The target was bacterial 2-C-methyl-D-erythritol 2,4-cyclodiphosphate synthase.

Target sequence: MVKTGIGYDVHPLAEGVTLIIGGVKIDSPRGSVGHSDGDVLFHAVVDALLGAANLGDIGQHFPSSDERWQGKESIHFLEHAAELIRKEGFEIDHIDSTVILEEPKLADIIPEMTYKISYTLQIEESAVSIKATTTDKMGFIGRGEGVGAVAVATISK

Starting minibinder: QNSPSERAVRATARAVVRELLGDMSLDAQERFLRRFKRRTERLLAAAENADAQGPAERRREIRIIQLKVFLRFFDYLLAYVAARR

Folding the sequences together gives this model.
């Protein structure tokens, strides 16, 4: 039995905030604003995994009001999502994702993001695909005011 | 069922247009989505044409499933943009 889920996330960018994507701190004058570390890629992947298992969404499992998750980095959300998926008897088969960000360019950073996702999920690096794109300067992402991500996850049992 | 429910995909598509693309013009939204769709179509064609054996064949099959989910998602997004013209 093979199941898929889709997830997305978006955050505003602000000056003086640290930018973390795919668990990697990125040198940038602006970073993503949120209750956690604002990692749009991890959040999209978590949302896709939970959706694939029909376990709801990221907000249901990691509410800002829950003391377990207050102050936690998004890597902990990804770890917990993997635990929930495996507890339901599924294997995590593949992650396909795209980060939407005008600057900085992510190409040189994608291998480290791939390693962090694959290590955290305990799957092969070849099972994680990360792509990046701009909007060609369209909209708030194109103006450097936001960052987004979309992910599809496949699980099986 | 190997894919997300149609209701969940449509709800996600509406949220993406509103929250991710919403301050673009409708023409800009369409151009962005068609670029994504074209890239996804190229990846699907490459995966469908690849030779694979053993565990690599299972990974290829799963990748094809995921790319088809993305294509259906982009079709819902484009339909939603078209309905707003």

Every structure and binding outcome described here was predicted by computation, and nothing was measured.

Round 1 tested S5E in the binder's first helix, where Ser5 had no steady contact with the target. The variant was predicted to bind more tightly and became the running best. Glu5 found no steady partner either. Elsewhere, binder Val69 gained contact with target Ile6, binder Thr12 lost it, and binder Pro4 left target Thr4 and Gly5. These shifts did not clearly explain the gain.

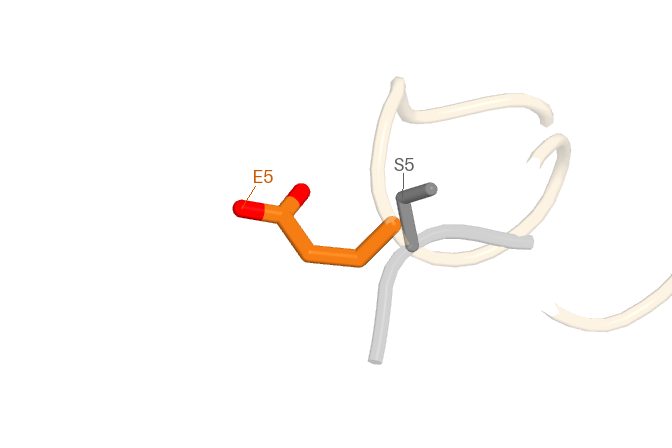
The S5E site, with the old side chain gray and the new one orange; target residues, blue in close-ups, are too distant to appear here. Dashes in these pictures mark polar contacts in a single prediction; the description keeps to bonds found in a majority of the models.

Round 2 made F32Q in the second helix, where Phe32 lay against target Ile100 and Thr135. The result was a large predicted loss. Gln32 hydrogen-bonded to the backbone of Thr135 and touched target Met138, but no longer reached Ile100. Binder Arg35 also lost its salt bridge to target Asp136, and binder Phe36 came away from target Thr98. The new hydrogen bond probably could not replace an aromatic ring covering nonpolar surface.

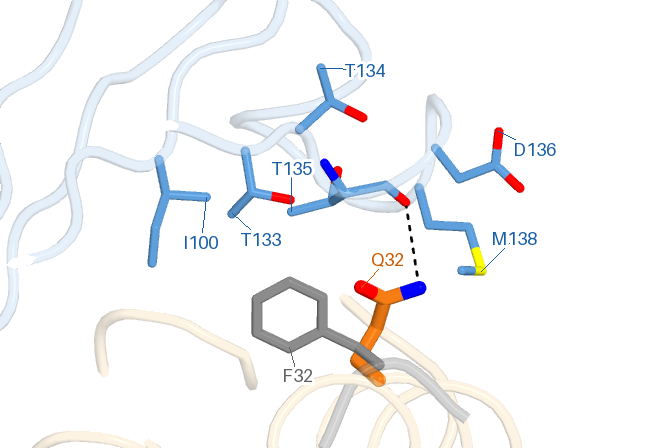
F32Q with target Ile100, Thr135, Asp136 and Met138.

In round 3, R59Y replaced a third-helix arginine that only grazed target Glu124 and Ser126. This design was predicted to bind more weakly and was set aside. Tyr59 brushed target Asp93, while binder Thr12 lost contact with target Tyr8, and binder Val69 with target Ile6. Removing a positive charge near acidic residues may have mattered, though such faint contacts offered little evidence.

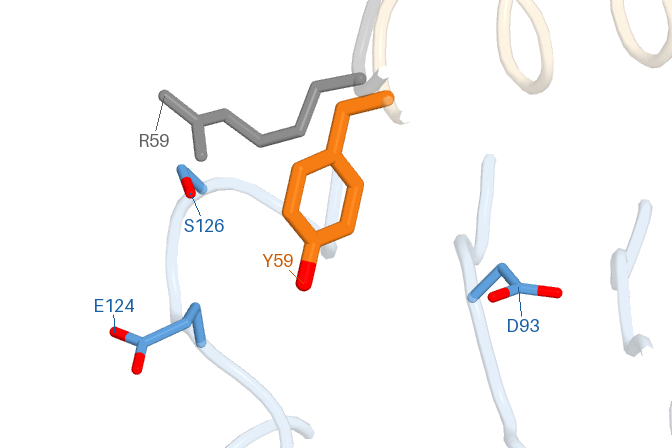
R59Y with target Asp93, Glu124 and Ser126.

Round 4 introduced Q66T in the third helix. Gln66 had rested on target His94, Val152 and Thr154, hydrogen-bonding to the backbones of His94 and Val152 and the side chains of His94 and Thr154. A large predicted gain made S5E/Q66T the running best. Thr66 kept the packing against His94 and Val152 but only the hydrogen bond to Thr154, and binder Val9 now met target Ile6. A short, branched side chain may have fitted these target strands better, at less cost in flexibility than glutamine.

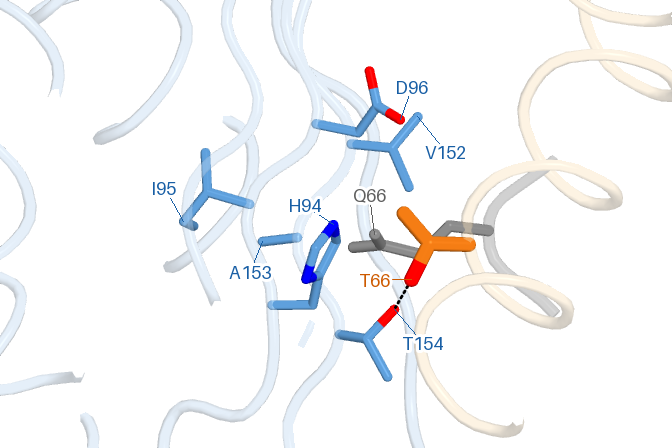
Q66T with target His94, Val152 and Thr154.

Round 5 tried A50E at a binder loop position with no lasting target contact. Predicted binding stayed about the same, and the edit was not kept. Glu50 also found no partner, so its charge presumably faced solvent.

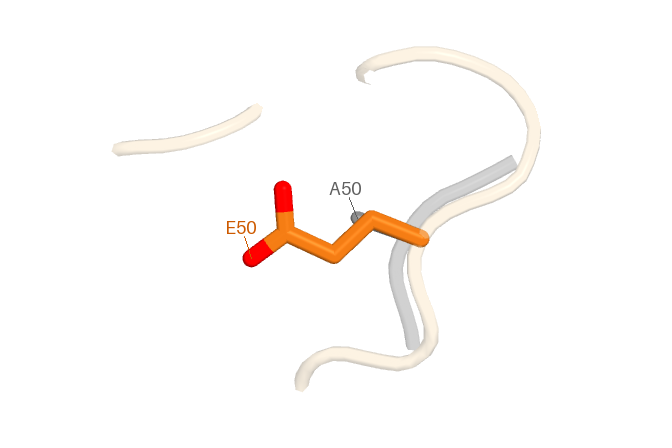
The A50E site, with no target residue near enough to be drawn.

Round 6 brought F70L to the third helix, where Phe70 spread across target Asp96, Val150, Ala151 and Val152. The variant was predicted to bind about as well as the running best, which kept its phenylalanine. Leu70 touched only Val152, suggesting that the ring's wider reach was dispensable.

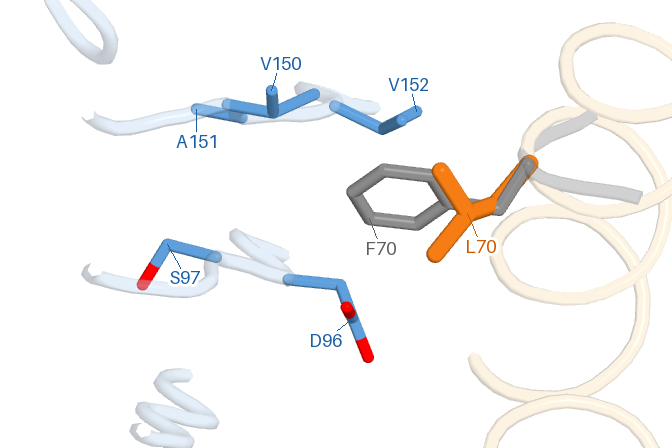
F70L with target Asp96, Val150, Ala151 and Val152.

In round 7, R58H replaced a third-helix arginine that formed a salt bridge with target Asp93 and a hydrogen bond with target Ser156. There was no clear predicted change, and Arg58 stayed. His58 made no steady target contact. The lost interactions may have been worth little because water competes well for exposed polar groups.

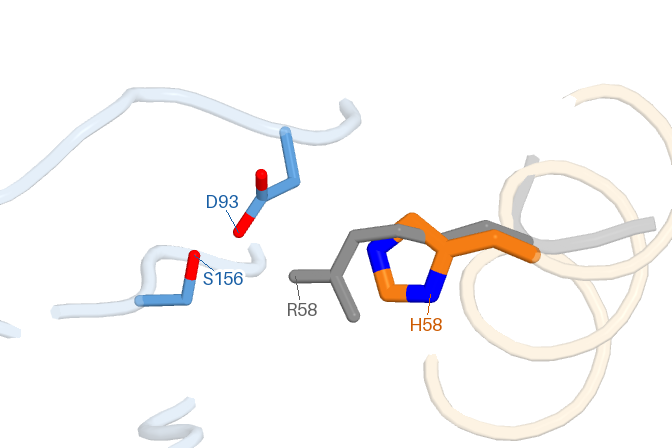
R58H with target Asp93 and Ser156.

Round 8 tested L20M in the first helix, where Leu20 sat among target Val10, Ile100 and Ile141. Predicted binding was essentially unchanged, so the running best stood. Met20 kept Val10 and traded the isoleucines for target Tyr8 and Gly148. Binder Ile62 gained target Val2 and binder Phe73 gained target Val150, while binder Val9 and Val69 left target Ile6. This hydrophobic patch seemed to accept another nonpolar shape.

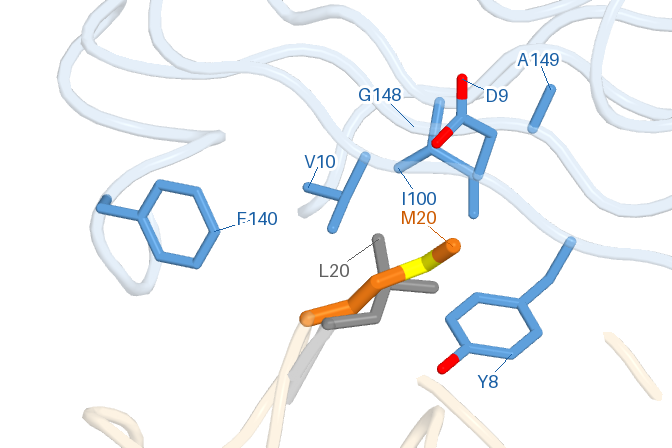
L20M with target Tyr8, Val10, Ile100 and Gly148.

Round 9 made L20V, shortening the same leucine that contacted target Val10, Ile100 and Ile141. The prediction was again about level, and the edit was dropped. Val20 leaned only on target Tyr8. Binder Glu5 gained a hydrogen bond to the backbone of target Thr4, binder Phe73 reached target Val150, and binder Val9 and Val69 again left target Ile6. A smaller nonpolar residue apparently sufficed, perhaps helped by the new contacts elsewhere.

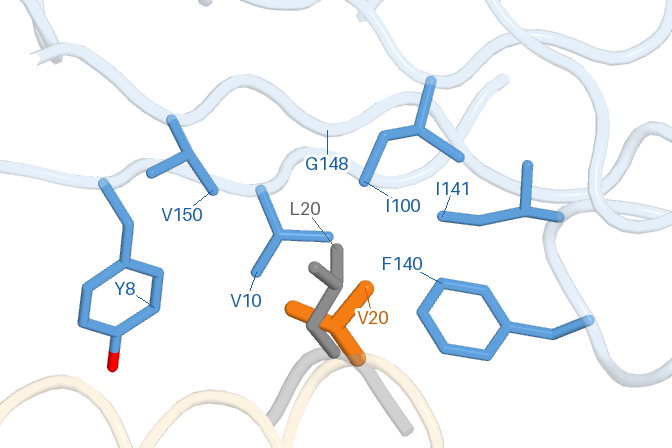
L20V with target Tyr8, Val10, Ile100 and Ile141.

In round 10, R31A trimmed a second-helix arginine that only skimmed target Met138. Neither a gain nor a loss was predicted, and Arg31 was retained. Ala31 had no steady target contact, and binder Leu20 lost touch with target Ile141. The arginine had probably contributed little.

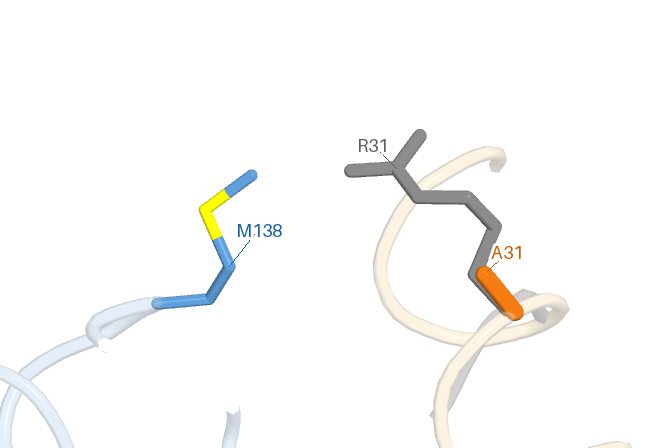
R31A with target Met138.

Round 11 tried F36I in the second helix, where Phe36 rested on target Thr98. The design was predicted to bind about as tightly as before and was not carried forward. Ile36 made only glancing contact with target Thr133, while binder Phe70 picked up target Ser97. The phenylalanine's limited packing seemed cheap to give up.

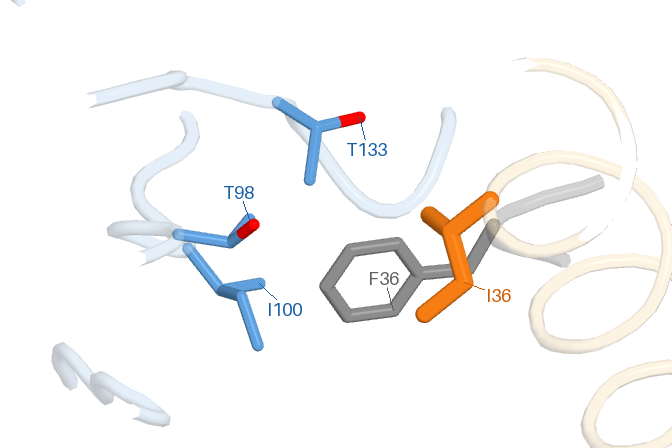
F36I with target Thr98, Ile100 and Thr133.

Round 12 made I65L in the third helix, where Ile65 lay just within reach of target Val2 and Thr4. Predicted binding hardly moved, leaving Ile65 in place. Leu65 settled against Val2, but the two similar side chains were apparently interchangeable here.

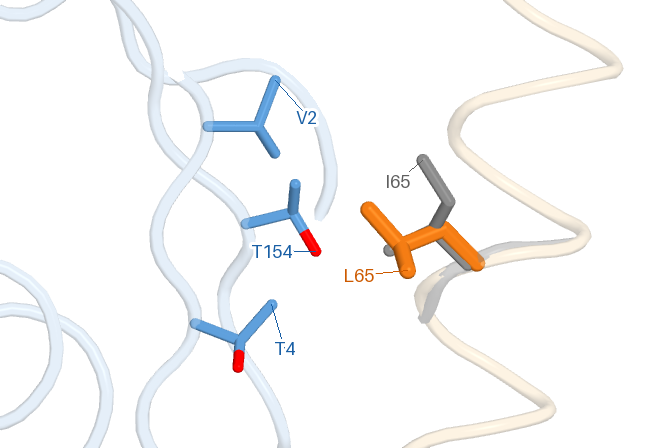
I65L with target Val2, Thr4 and Thr154.

In round 13, F70V removed the ring covering target Asp96, Val150, Ala151 and Val152. The variant roughly matched the running best in predicted binding and did not replace it. Val70 held on to Asp96 and Val152. Binder Leu20 exchanged target Ile100 and Ile141 for Gly148, binder Phe36 gained target Thr133, and binder Val69 lost target Ile6. As with leucine at position 70, nonpolar contact with Val152 may have been enough.

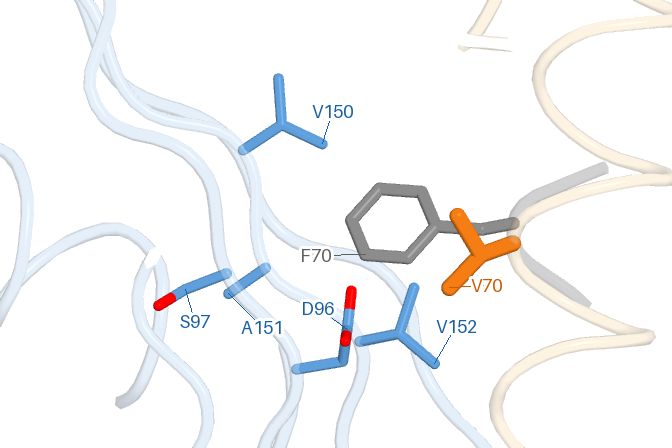
F70V with target Asp96, Val150, Ala151 and Val152.

Round 14 tested R31L on the arginine that lightly touched target Met138. The predicted effect was neutral, and the edit was left out. Leu31 did pack against Met138, but this contact, probably at the rim of the interface, seemed to add little.

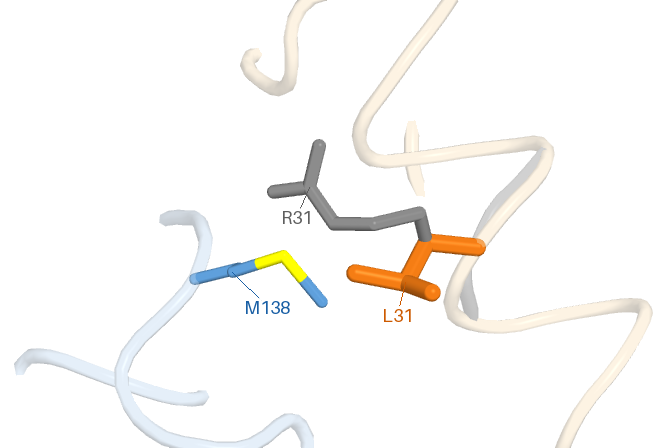
R31L with target Met138.

Round 15 applied R58N to the arginine paired with target Asp93 and Ser156. Predicted binding held steady, so the running best remained S5E/Q66T. Asn58 kept neither interaction, and binder Leu20 lost target Ile141. Together with R58H, this suggested that the salt bridge was not an important anchor.

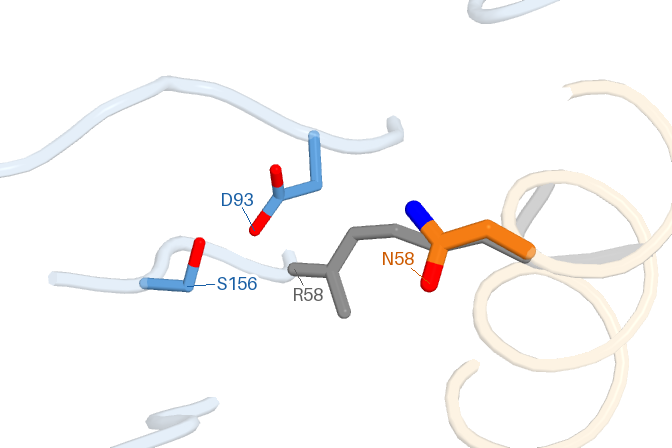
R58N with target Asp93 and Ser156.

In round 16, L20Q replaced the leucine lying against target Val10, Ile100 and Ile141. The variant was predicted to bind far more weakly and was discarded. Gln20 touched Val10 and hydrogen-bonded to the backbone of target Asp9. Every contact shift elsewhere had also appeared with methionine or valine at this position, without a predicted loss. The likely cause was therefore the polar amide itself, poorly compensated for leaving water to enter a hydrophobic patch.

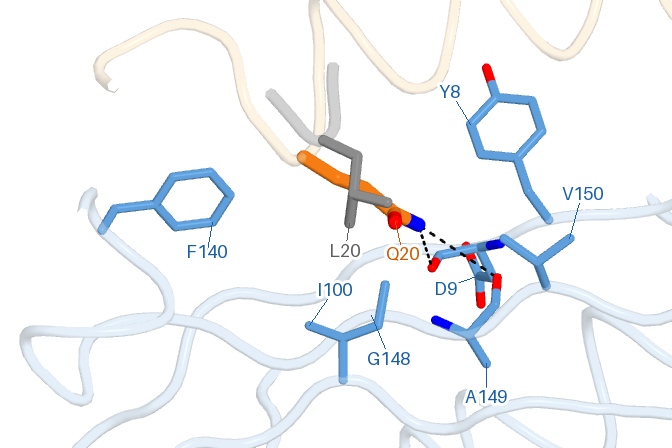
L20Q with target Tyr8, Asp9, Ile100 and Phe140.

Round 17 made F36W at the phenylalanine resting on target Thr98. This gave a predicted gain and a new running best. Trp36 hydrogen-bonded to Thr98 and lay across it and target Ile100 and Val150. Binder Leu20 shifted from Ile100 to target Tyr8, binder Ile62 gained target Val2, and binder Phe73 gained Val150. Binder Val9 left target Ile6, and binder Met24 left target Thr135. The larger indole probably filled space that neither phenylalanine nor isoleucine covered, while offering its NH to the threonine hydroxyl.

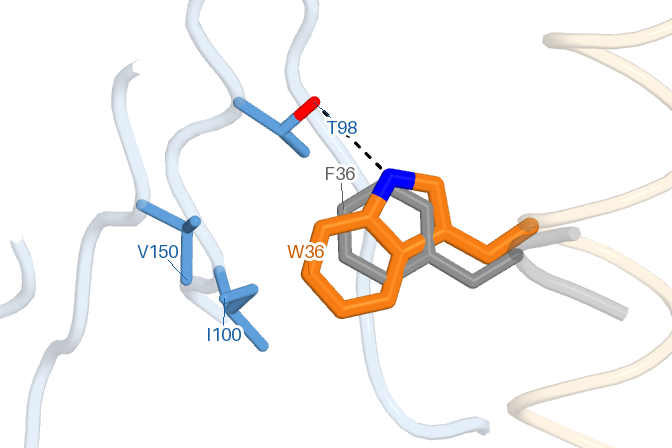
F36W with target Thr98, Ile100 and Val150.

The best design overall was S5E/F36W/Q66T. It was predicted to bind far more tightly than the start, and its interface was modelled with confidence.

Final sequence: QNSPEERAVRATARAVVRELLGDMSLDAQERFLRRWKRRTERLLAAAENADAQGPAERRREIRIITLKVFLRFFDYLLAYVAARR

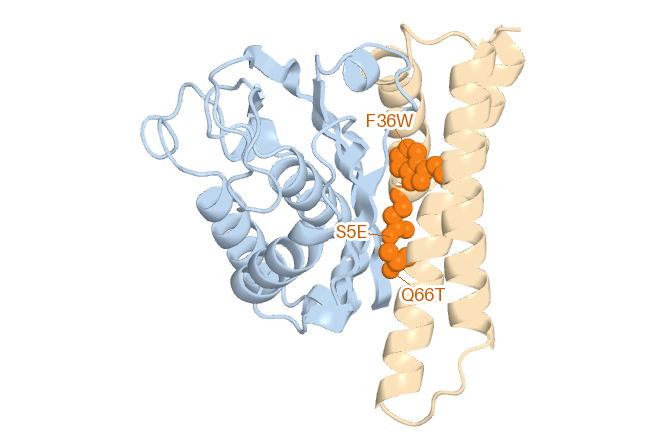
The final complex, with the target pale blue, the binder pale orange and the side chains changed by S5E/F36W/Q66T as orange spheres.

Overall, the predictions favored nonpolar coverage of the target's strands and adjoining loops. Binder position 20 needed a hydrophobic side chain near target Tyr8 and Val10, with leucine, methionine and valine all serving. Position 32 favored phenylalanine against target Ile100 and Thr135, position 36 tryptophan over target Thr98, Ile100 and Val150, and position 66 a compact threonine beside target His94, Val152 and Thr154. Position 70 accepted smaller nonpolar residues against Val152. Glutamate was preferred to serine at position 5, for unclear reasons.

Polar contacts in the final model also joined binder Glu19 to target Tyr8, binder Asp23 to target Arg143, and binder Arg35 to target Asp136, although no edit tested those positions. Binder positions 31, 50, 58 and 65 were indifferent to the edits tried. The predictions argued against tyrosine in place of binder Arg59, and strongly against glutamine at binder positions 20, 32 and 66. At each of these three, glutamine hydrogen-bonded to the target's backbone, yet a nonpolar or more compact side chain was predicted to give much tighter binding.